# A minibinder against a bacterial nuclear transport factor 2 family protein

The target is a bacterial protein of the nuclear transport factor 2 family.

Target sequence: MRRVTMVIAICTMLVAETKTAAGQSQETQVMEAVQQVFDGMRAADPAMVAAVFAENARFAVVRSRDGLSEISTPSVAEWIGAIGESGGSWDEQVYEVDIQIDENISSAWVPYTFYLEGVISHCGVNSIELLLNGDHWEITQLSDTRRSEDCPDPLGIR

Starting binder sequence: SEELKEKVIEKVEKLFEKAAKSGKGEKFLLILENFIERNKDMDEEDFFKKLDIQLKLIEFNLLR

Predicted structure:
């Protein structure tokens, strides 16, 4: 009785420990993929950013102009290339990230303020779709809104 | 070169006019001032090459 109970407790503890130690939660993995985009932008490191985008990933930018919604679809590859040319002038600060996951699909709702040379350029929300490809999450769609007024200023001092 | 410098200065003037029409003239000038301060010790030719690139990126991020 005592030896069986100890073996069960050890197995339970080992399974729990190895599961926790072997892998992050899916929410943490998705959050890290999302953060890698903004960390790579800040570092002017296009390879860091490219690593979390799917090969055929797509952008959409949506803004209101004269009361009408306008959509543009800039190239992901060109945008990633521009990160390498930014000279460290790009800083996208994100906050209050909300992640939803169903097994191998996820979405992230990512409010942001974009600083260009330390000046607030615009803000909005990134709506991000991610898919689990093998053992890593990759972004397949990133849509964002853009406005230049009433932006949150999380840096304050910059 | 003098030709590059004149070309880039003309782009600055055009882009400022576009920014001002969009109510973003003050932001454009502040961004440009910060860029200049961060790069003021650079060789003049390299500075204008970098500014030429930066103007394209400012238009994309601020004005599009």
């Amino acid at each position: 009785m005592r030896r069986v109970t100890m073996v069960i407790a050890i197995c339970t503890m080992l399974v729990a420990e190895t599961k926790t130690a072997a892998g992050q939660s899916q929410e943490t993995q998705v959050m890290e993929a999302v953060q890698q985009v903004f960390d790579g932008m800040r570092a002017a490191d296009p390879a860091m950013v490219a690593a979390v985008f799917a090969e055929n990933a797509r952008f959409a930018v949506v803004r209101s102009r004269d009361g009408l919604s306008e959509i543009s679809t800039p190239s992901v590859a060109e945008w990633i290339g521009a990160i390498g040319e930014s000279g460290g002038s790009w800083d996208e600060q994100v906050y209050e990230v909300d992640i939803q996951i169903d097994e191998n699909i996820s979405s992230a709702w990512v409010p942001y303020t974009f600083y260009l040379e330390g000046v607030i350029s615009h803000c909005g929300v990134n709506s991000i779709e991610l898919l689990l490809n093998g053992d890593h999450w990759e972004i397949t769609q990133l849509s964002d809104t853009r406005r230049s007024e009433d932006c949150p200023d999380p840096l304050g001092i910059r | 070169s003098e030709e590059l410098k004149e070309k880039v200065i003309e782009k600055v003037e055009k882009l400022f006019e576009k920014a001002a029409k969009s109510g973003k003239g003050e932001k454009f000038l502040l961004i440009l001032e910060n860029f200049i301060e961060r790069n003021k010790d650079m060789d003049e030719e390299d500075f204008f090459k970098k500014l030429d690139i930066q103007l394209k990126l400012i238009e994309f991020n601020l004005l599009r």

All structures here are computed, so every effect on binding is a prediction rather than a measurement.

## The binder's helices beside target Glu85 and Glu117

The first variant changes Ile53 to Val and Leu57 to Pro in the binder's third helix. Both original residues rest against target Glu85, and Leu57 also reaches Ser86 and Trp90. The variant ranks lower than the starting design, which remains the template, the design on which further changes are made. Val53 still meets Glu85, but Pro57 keeps only Trp90, and binder Phe60 loses target Trp79. Proline may distort the helix, though its effect cannot be separated from that of valine.

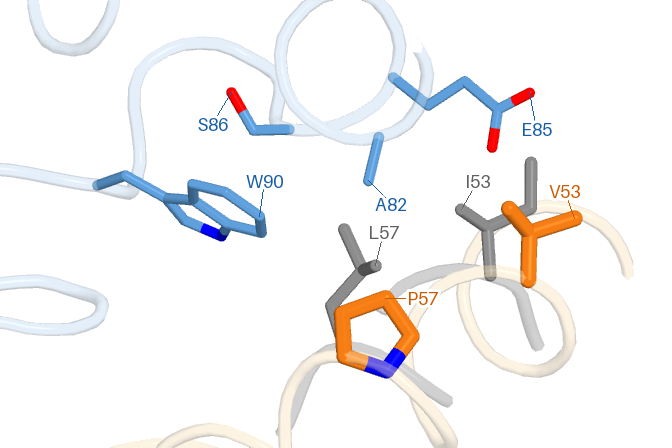
Leu57 to Pro and Ile53 to Val near target Ala82, Glu85, Ser86 and Trp90, with old side chains in gray, new ones in orange and target residues in blue. These views use one predicted model apiece and draw its polar contacts as dashes; the text goes by what most predictions agree on, which may be fewer bonds.

Next, Asn39 changes to Tyr in the second helix and Lys56 to Arg in the third. Neither original residue has a steady contact with the target. Together the changes are predicted to boost binding, and both enter the template. Arg56 forms a salt bridge with target Glu85 and Tyr39 grazes Gly87, while binder Phe35 eases away from target Glu117. The new charge pair is a plausible source of the gain, but neither change is tried alone.

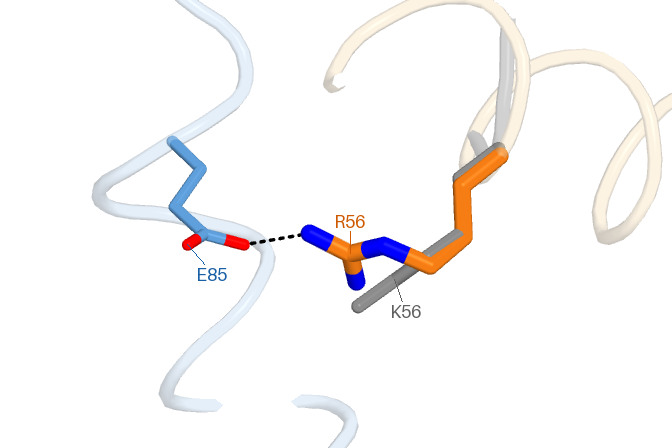
Lys56 to Arg beside target Glu85.

Arg38 to Pro replaces a second-helix residue that forms a salt bridge with target Glu117 and a hydrogen bond to the backbone of Gly87. This variant ranks far lower. Pro38 makes no steady contact, and binder Lys27 slips off target Val119. New contacts from binder Leu30, Phe35 and Gln54 do not compensate. Losing arginine's link between two target loops probably matters, and proline may also strain the helix.

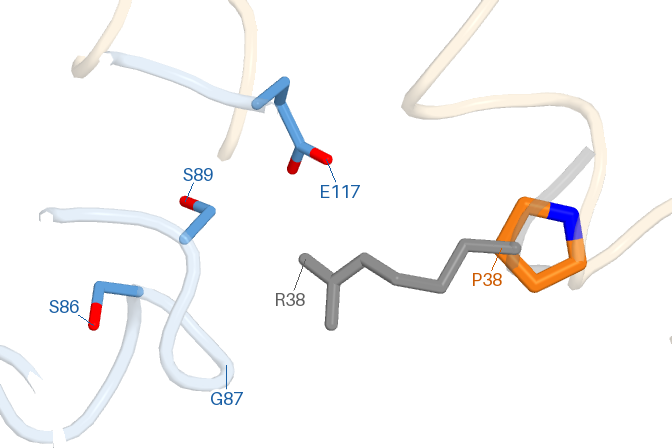
Arg38 to Pro near target Ser86, Gly87, Ser89 and Glu117.

Binder Phe35, now only in light contact with target Glu117, changes to Met. The result ranks lower than the template. Met35 lies more firmly against Glu117, but binder Lys27 loses its packing against target Val119. The aromatic ring may help hold the binder in shape, a role that its target contacts would not reveal.

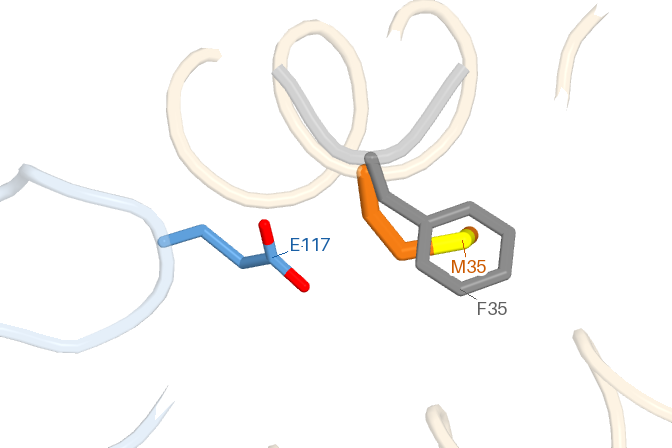
Phe35 to Met beside target Glu117.

One position earlier, binder Asn34 hydrogen-bonds to the backbone of target Glu117. Changing Asn34 to Asp is predicted to diminish binding sharply, and the variant has no reliable placement on the target. Aspartate is nearly the same size, but it cannot donate a side-chain hydrogen bond and would bring negative charge close to a glutamate. Either could explain the loss.

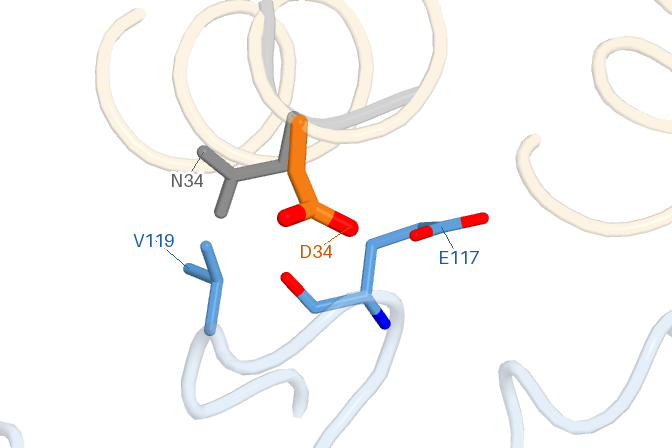
Asn34 to Asp, with the variant laid onto the template's pose, near target Glu117 and Val119.

Another variant changes binder Phe35 to Arg, again replacing the ring that brushes target Glu117. It ranks far lower, and its position on the target is uncertain. A positive charge near a glutamate might seem attractive, but binder Arg38 already pairs with Glu117. As with methionine, the ring's support may be missed, and a second arginine could also crowd or repel the first.

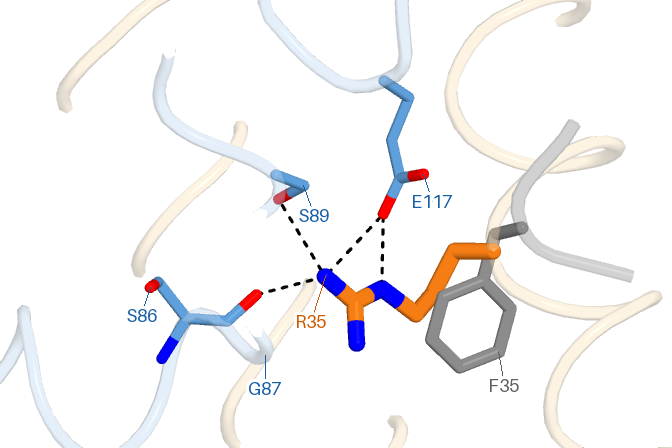
Phe35 to Arg near target Ser86, Gly87, Ser89 and Glu117.

Arg38 to Leu alters the binder residue linking target Glu117 with the Gly87 backbone. The prediction is a large drop in binding, with no dependable bound arrangement. Leucine suits a helix, so helix disruption by proline is unlikely to be the whole story at this position. Both replacements lack arginine's reach, charge and hydrogen-bond donors.

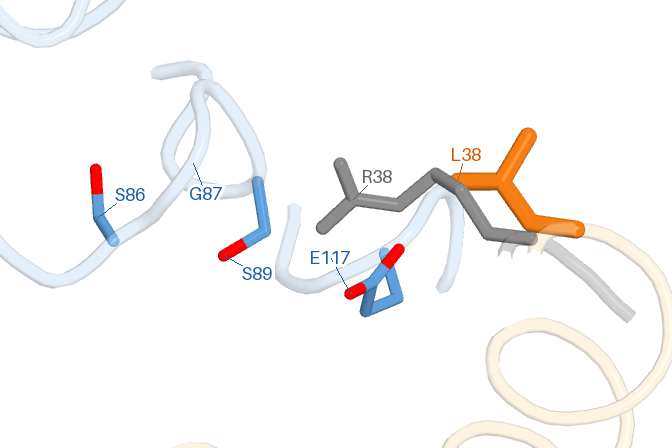
Arg38 to Leu near target Ser86, Gly87, Ser89 and Glu117.

## The second helix along target Leu116 to Ile120

Lys27 to Ile is paired with Phe35 to Met. Binder Lys27 lies across target Val119 and hydrogen-bonds to the backbones of Ile120 and Ser148, while Phe35 skims Glu117. The pair ranks lower. Ile27 only grazes the lysine's former partners, and binder Asn61 loses its backbone hydrogen bond to target Ser121, although Met35 settles against Glu117 and Leu30 against Val119. Isoleucine cannot supply lysine's polar contacts, but Met35 already ranks lower alone, so the cost of Ile27 is unclear.

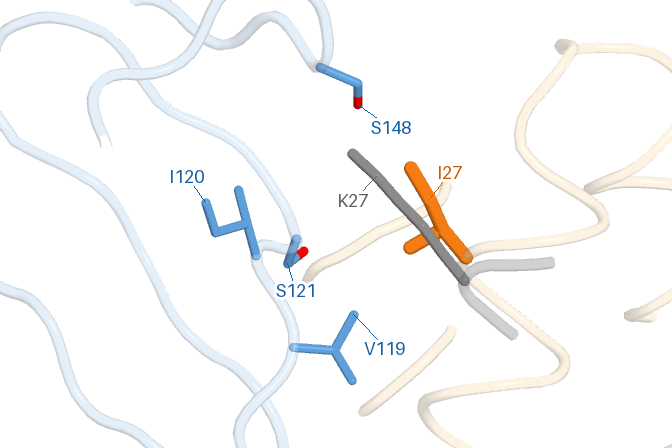
Lys27 to Ile near target Val119, Ile120, Ser121 and Ser148.

The next variant combines Ile31 to Arg with Arg56 to His. Binder Ile31 nestles against target Leu116, Glu117 and Val119, and Arg56 pairs with Glu85. This combination ranks much lower and yields no trustworthy placement. A long, charged side chain probably fits poorly between Leu116 and Val119, and a mostly neutral histidine is unlikely to preserve the salt bridge. Either change, or both, could be responsible.

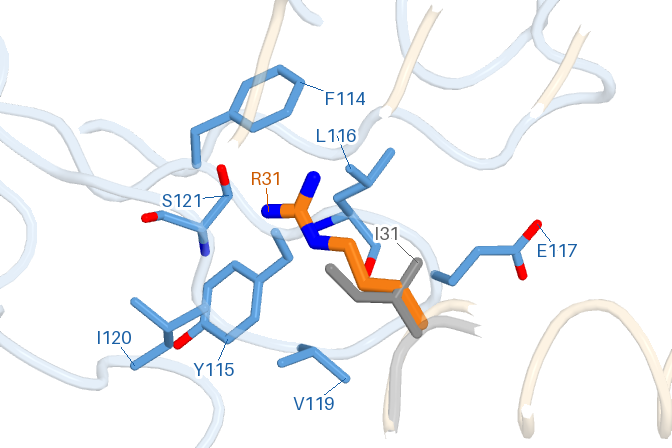
Ile31 to Arg, with the variant laid onto the template's pose, near target Leu116, Glu117 and Val119.

Leu30 to Met and Phe35 to Gln replace binder residues that lightly touch target Val119 and Glu117, respectively. They are predicted to diminish binding. Yet Met30 now presses against Val119, and both Gln35 and binder Asn34 pack against Glu117. These contacts do not explain the result, although it fits the other variants that give up the ring at position 35.

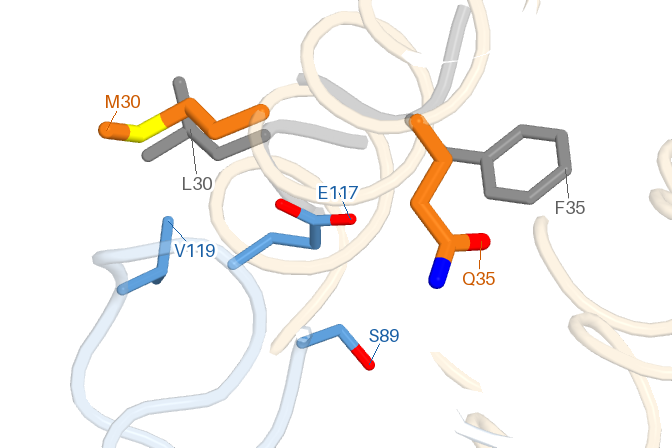
Phe35 to Gln and Leu30 to Met near target Ser89, Glu117 and Val119.

## The binder's tail and third helix

Arg64, the binder's C-terminal residue, hydrogen-bonds through its backbone to target Arg63. With Arg64 changed to Asn, the variant ranks higher and becomes the template. The backbone bond persists, so no new contact accounts for the gain. Removing a positive side chain from beside a target arginine probably relieves repulsion.

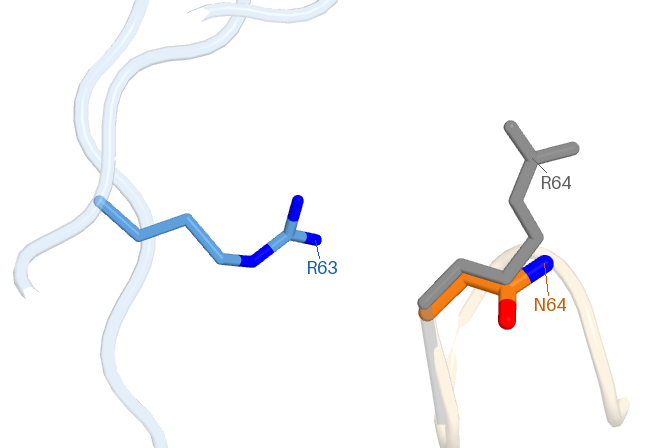
Arg64 to Asn beside target Arg63.

Leu57 to Arg changes the binder residue seated against target Glu85, Ser86 and Trp90. Binding is predicted to diminish greatly. Arg57 touches Ala82 and Trp90 but forms no salt bridge with Glu85. Binder Arg56 loses its own bridge to that glutamate, and Phe60 loses target Trp79. The long, charged side chain seems to unsettle its neighbors.

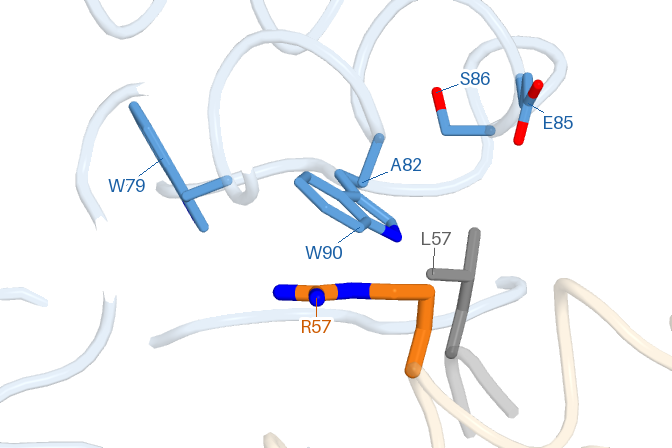
Leu57 to Arg near target Trp79, Ala82, Glu85, Ser86 and Trp90.

Binder Gln54, which makes glancing contact with target Ser86 and Ser89, changes to Tyr. The variant ranks far below the template. Tyr54 packs against Ser86 and Glu117 and hydrogen-bonds to Ser89 and Glu117. Binder Arg38 also gains a bond to the target's Ser86 backbone, while Leu57 loses touch with that serine. The added contacts do not account for such a drop, though the bulky ring may wedge into a space better suited to glutamine.

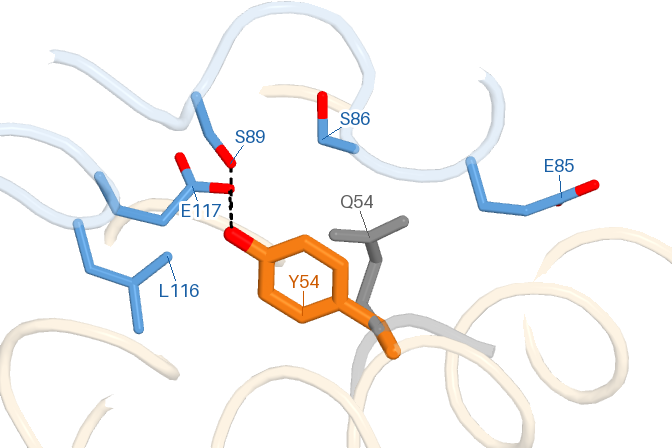
Gln54 to Tyr near target Glu85, Ser86, Ser89, Leu116 and Glu117.

Binder Leu57, still resting on target Glu85, Ser86 and Trp90, now changes to His. This variant ranks higher, and His57 joins the template. Histidine keeps leucine's partners, reaches Ala82 and hydrogen-bonds to Trp90. Elsewhere, binder Asn34 and Phe35 pack against target Glu117 as Ile31 leaves it, Phe60 loses target Pro74, and Asn61 loses Trp90. A compact, polar ring appears to suit this partly polar site, adding a hydrogen bond without arginine's length or proline's backbone constraint.

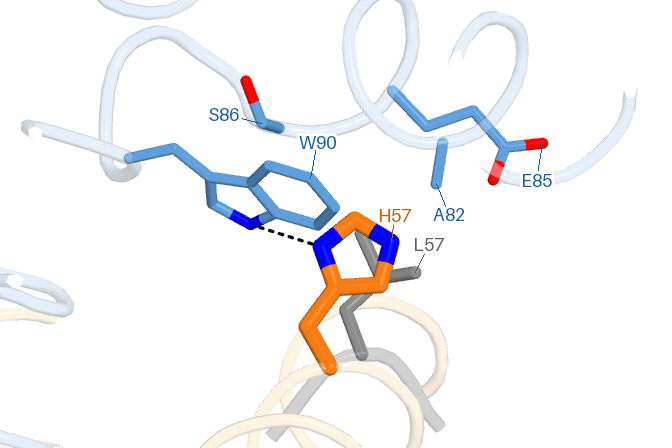
Leu57 to His near target Ala82, Glu85, Ser86 and Trp90.

## Contacts with the target's Glu117 loop and Arg63

Ile31 to Lys and Arg38 to Lys are made together. Binder Ile31 sits against target Leu116 and Val119, while Arg38 holds Glu117 and the Gly87 backbone. The variant is predicted to diminish binding severely, and no convincing bound structure emerges. Lys31 would put a charge on a hydrophobic patch, and Lys38 keeps the positive charge but lacks arginine's broad hydrogen-bonding tip. The pairing leaves open whether lysine alone could serve at position 38.

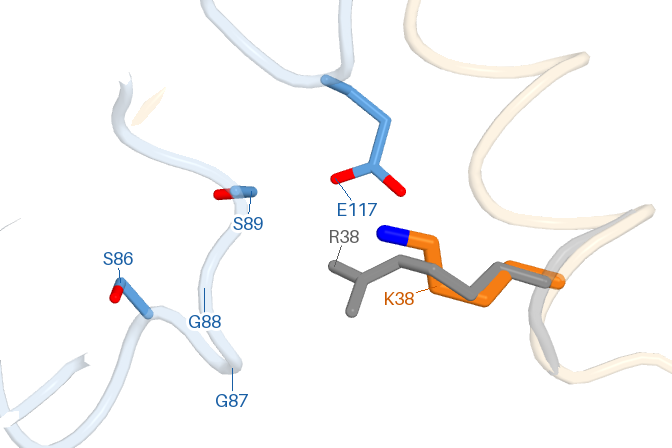
Arg38 to Lys, with the variant laid onto the template's pose, near target Ser86, Gly87, Gly88, Ser89 and Glu117.

Asn64 to Gln lengthens the binder's terminal residue, whose backbone bonds to target Arg63. The variant ranks about the same, so the template keeps Asn64. Gln64 retains that bond and adds a backbone bond to target Arg65. The similar results for two neutral amides suggest that shedding arginine's charge matters more than side-chain length.

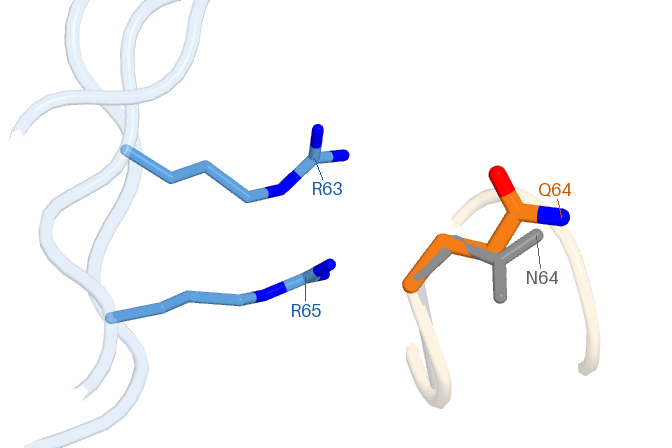
Asn64 to Gln near target Arg63 and Arg65.

## What the target wants from a binder

The best design carries Asn39 to Tyr, Lys56 to Arg, Leu57 to His and Arg64 to Asn. It ranks far higher than the starting design, and its interface is predicted with confidence.

Best design sequence: SEELKEKVIEKVEKLFEKAAKSGKGEKFLLILENFIERYKDMDEEDFFKKLDIQLRHIEFNLLN

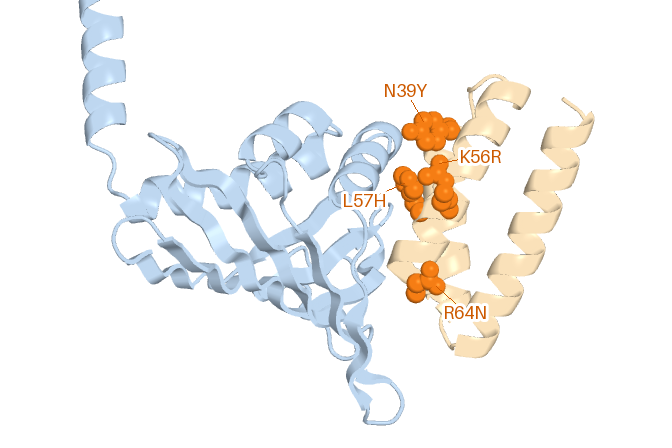
The whole final complex, with the target in pale blue, the binder in pale orange and side chains that differ from the start as orange spheres.

On the binder's second helix, the predictions favor Arg38 to link target Glu117 and Gly87, and a neutral hydrogen-bond donor, Asn34, facing the Glu117 backbone. Aromatic Phe35 is preferred over every replacement tried. Hydrophobic Ile31 covers target Leu116 and Val119, and Lys27 reaches across Val119 to the Ile120 backbone, though both are changed only in pairs.

On the third helix, the predictions favor compact, polar His57 against target Trp90, and Gln rather than Tyr at position 54. Arg56 supplies a positive partner for target Glu85, with its benefit seen only alongside Tyr39. Binder Ile58 and residues 60 to 62, never varied, contact target Phe114, Leu116, Ser121, His122 and Arg146. At position 64, a neutral amide is favored beside target Arg63.

The predictions argue against negative charge at binder position 34, arginine at 35, 57 or 64, leucine or proline at 38, and probably charge at 31 or proline at 57. Extra contacts alone are a poor guide, since several variants gain them and still rank lower.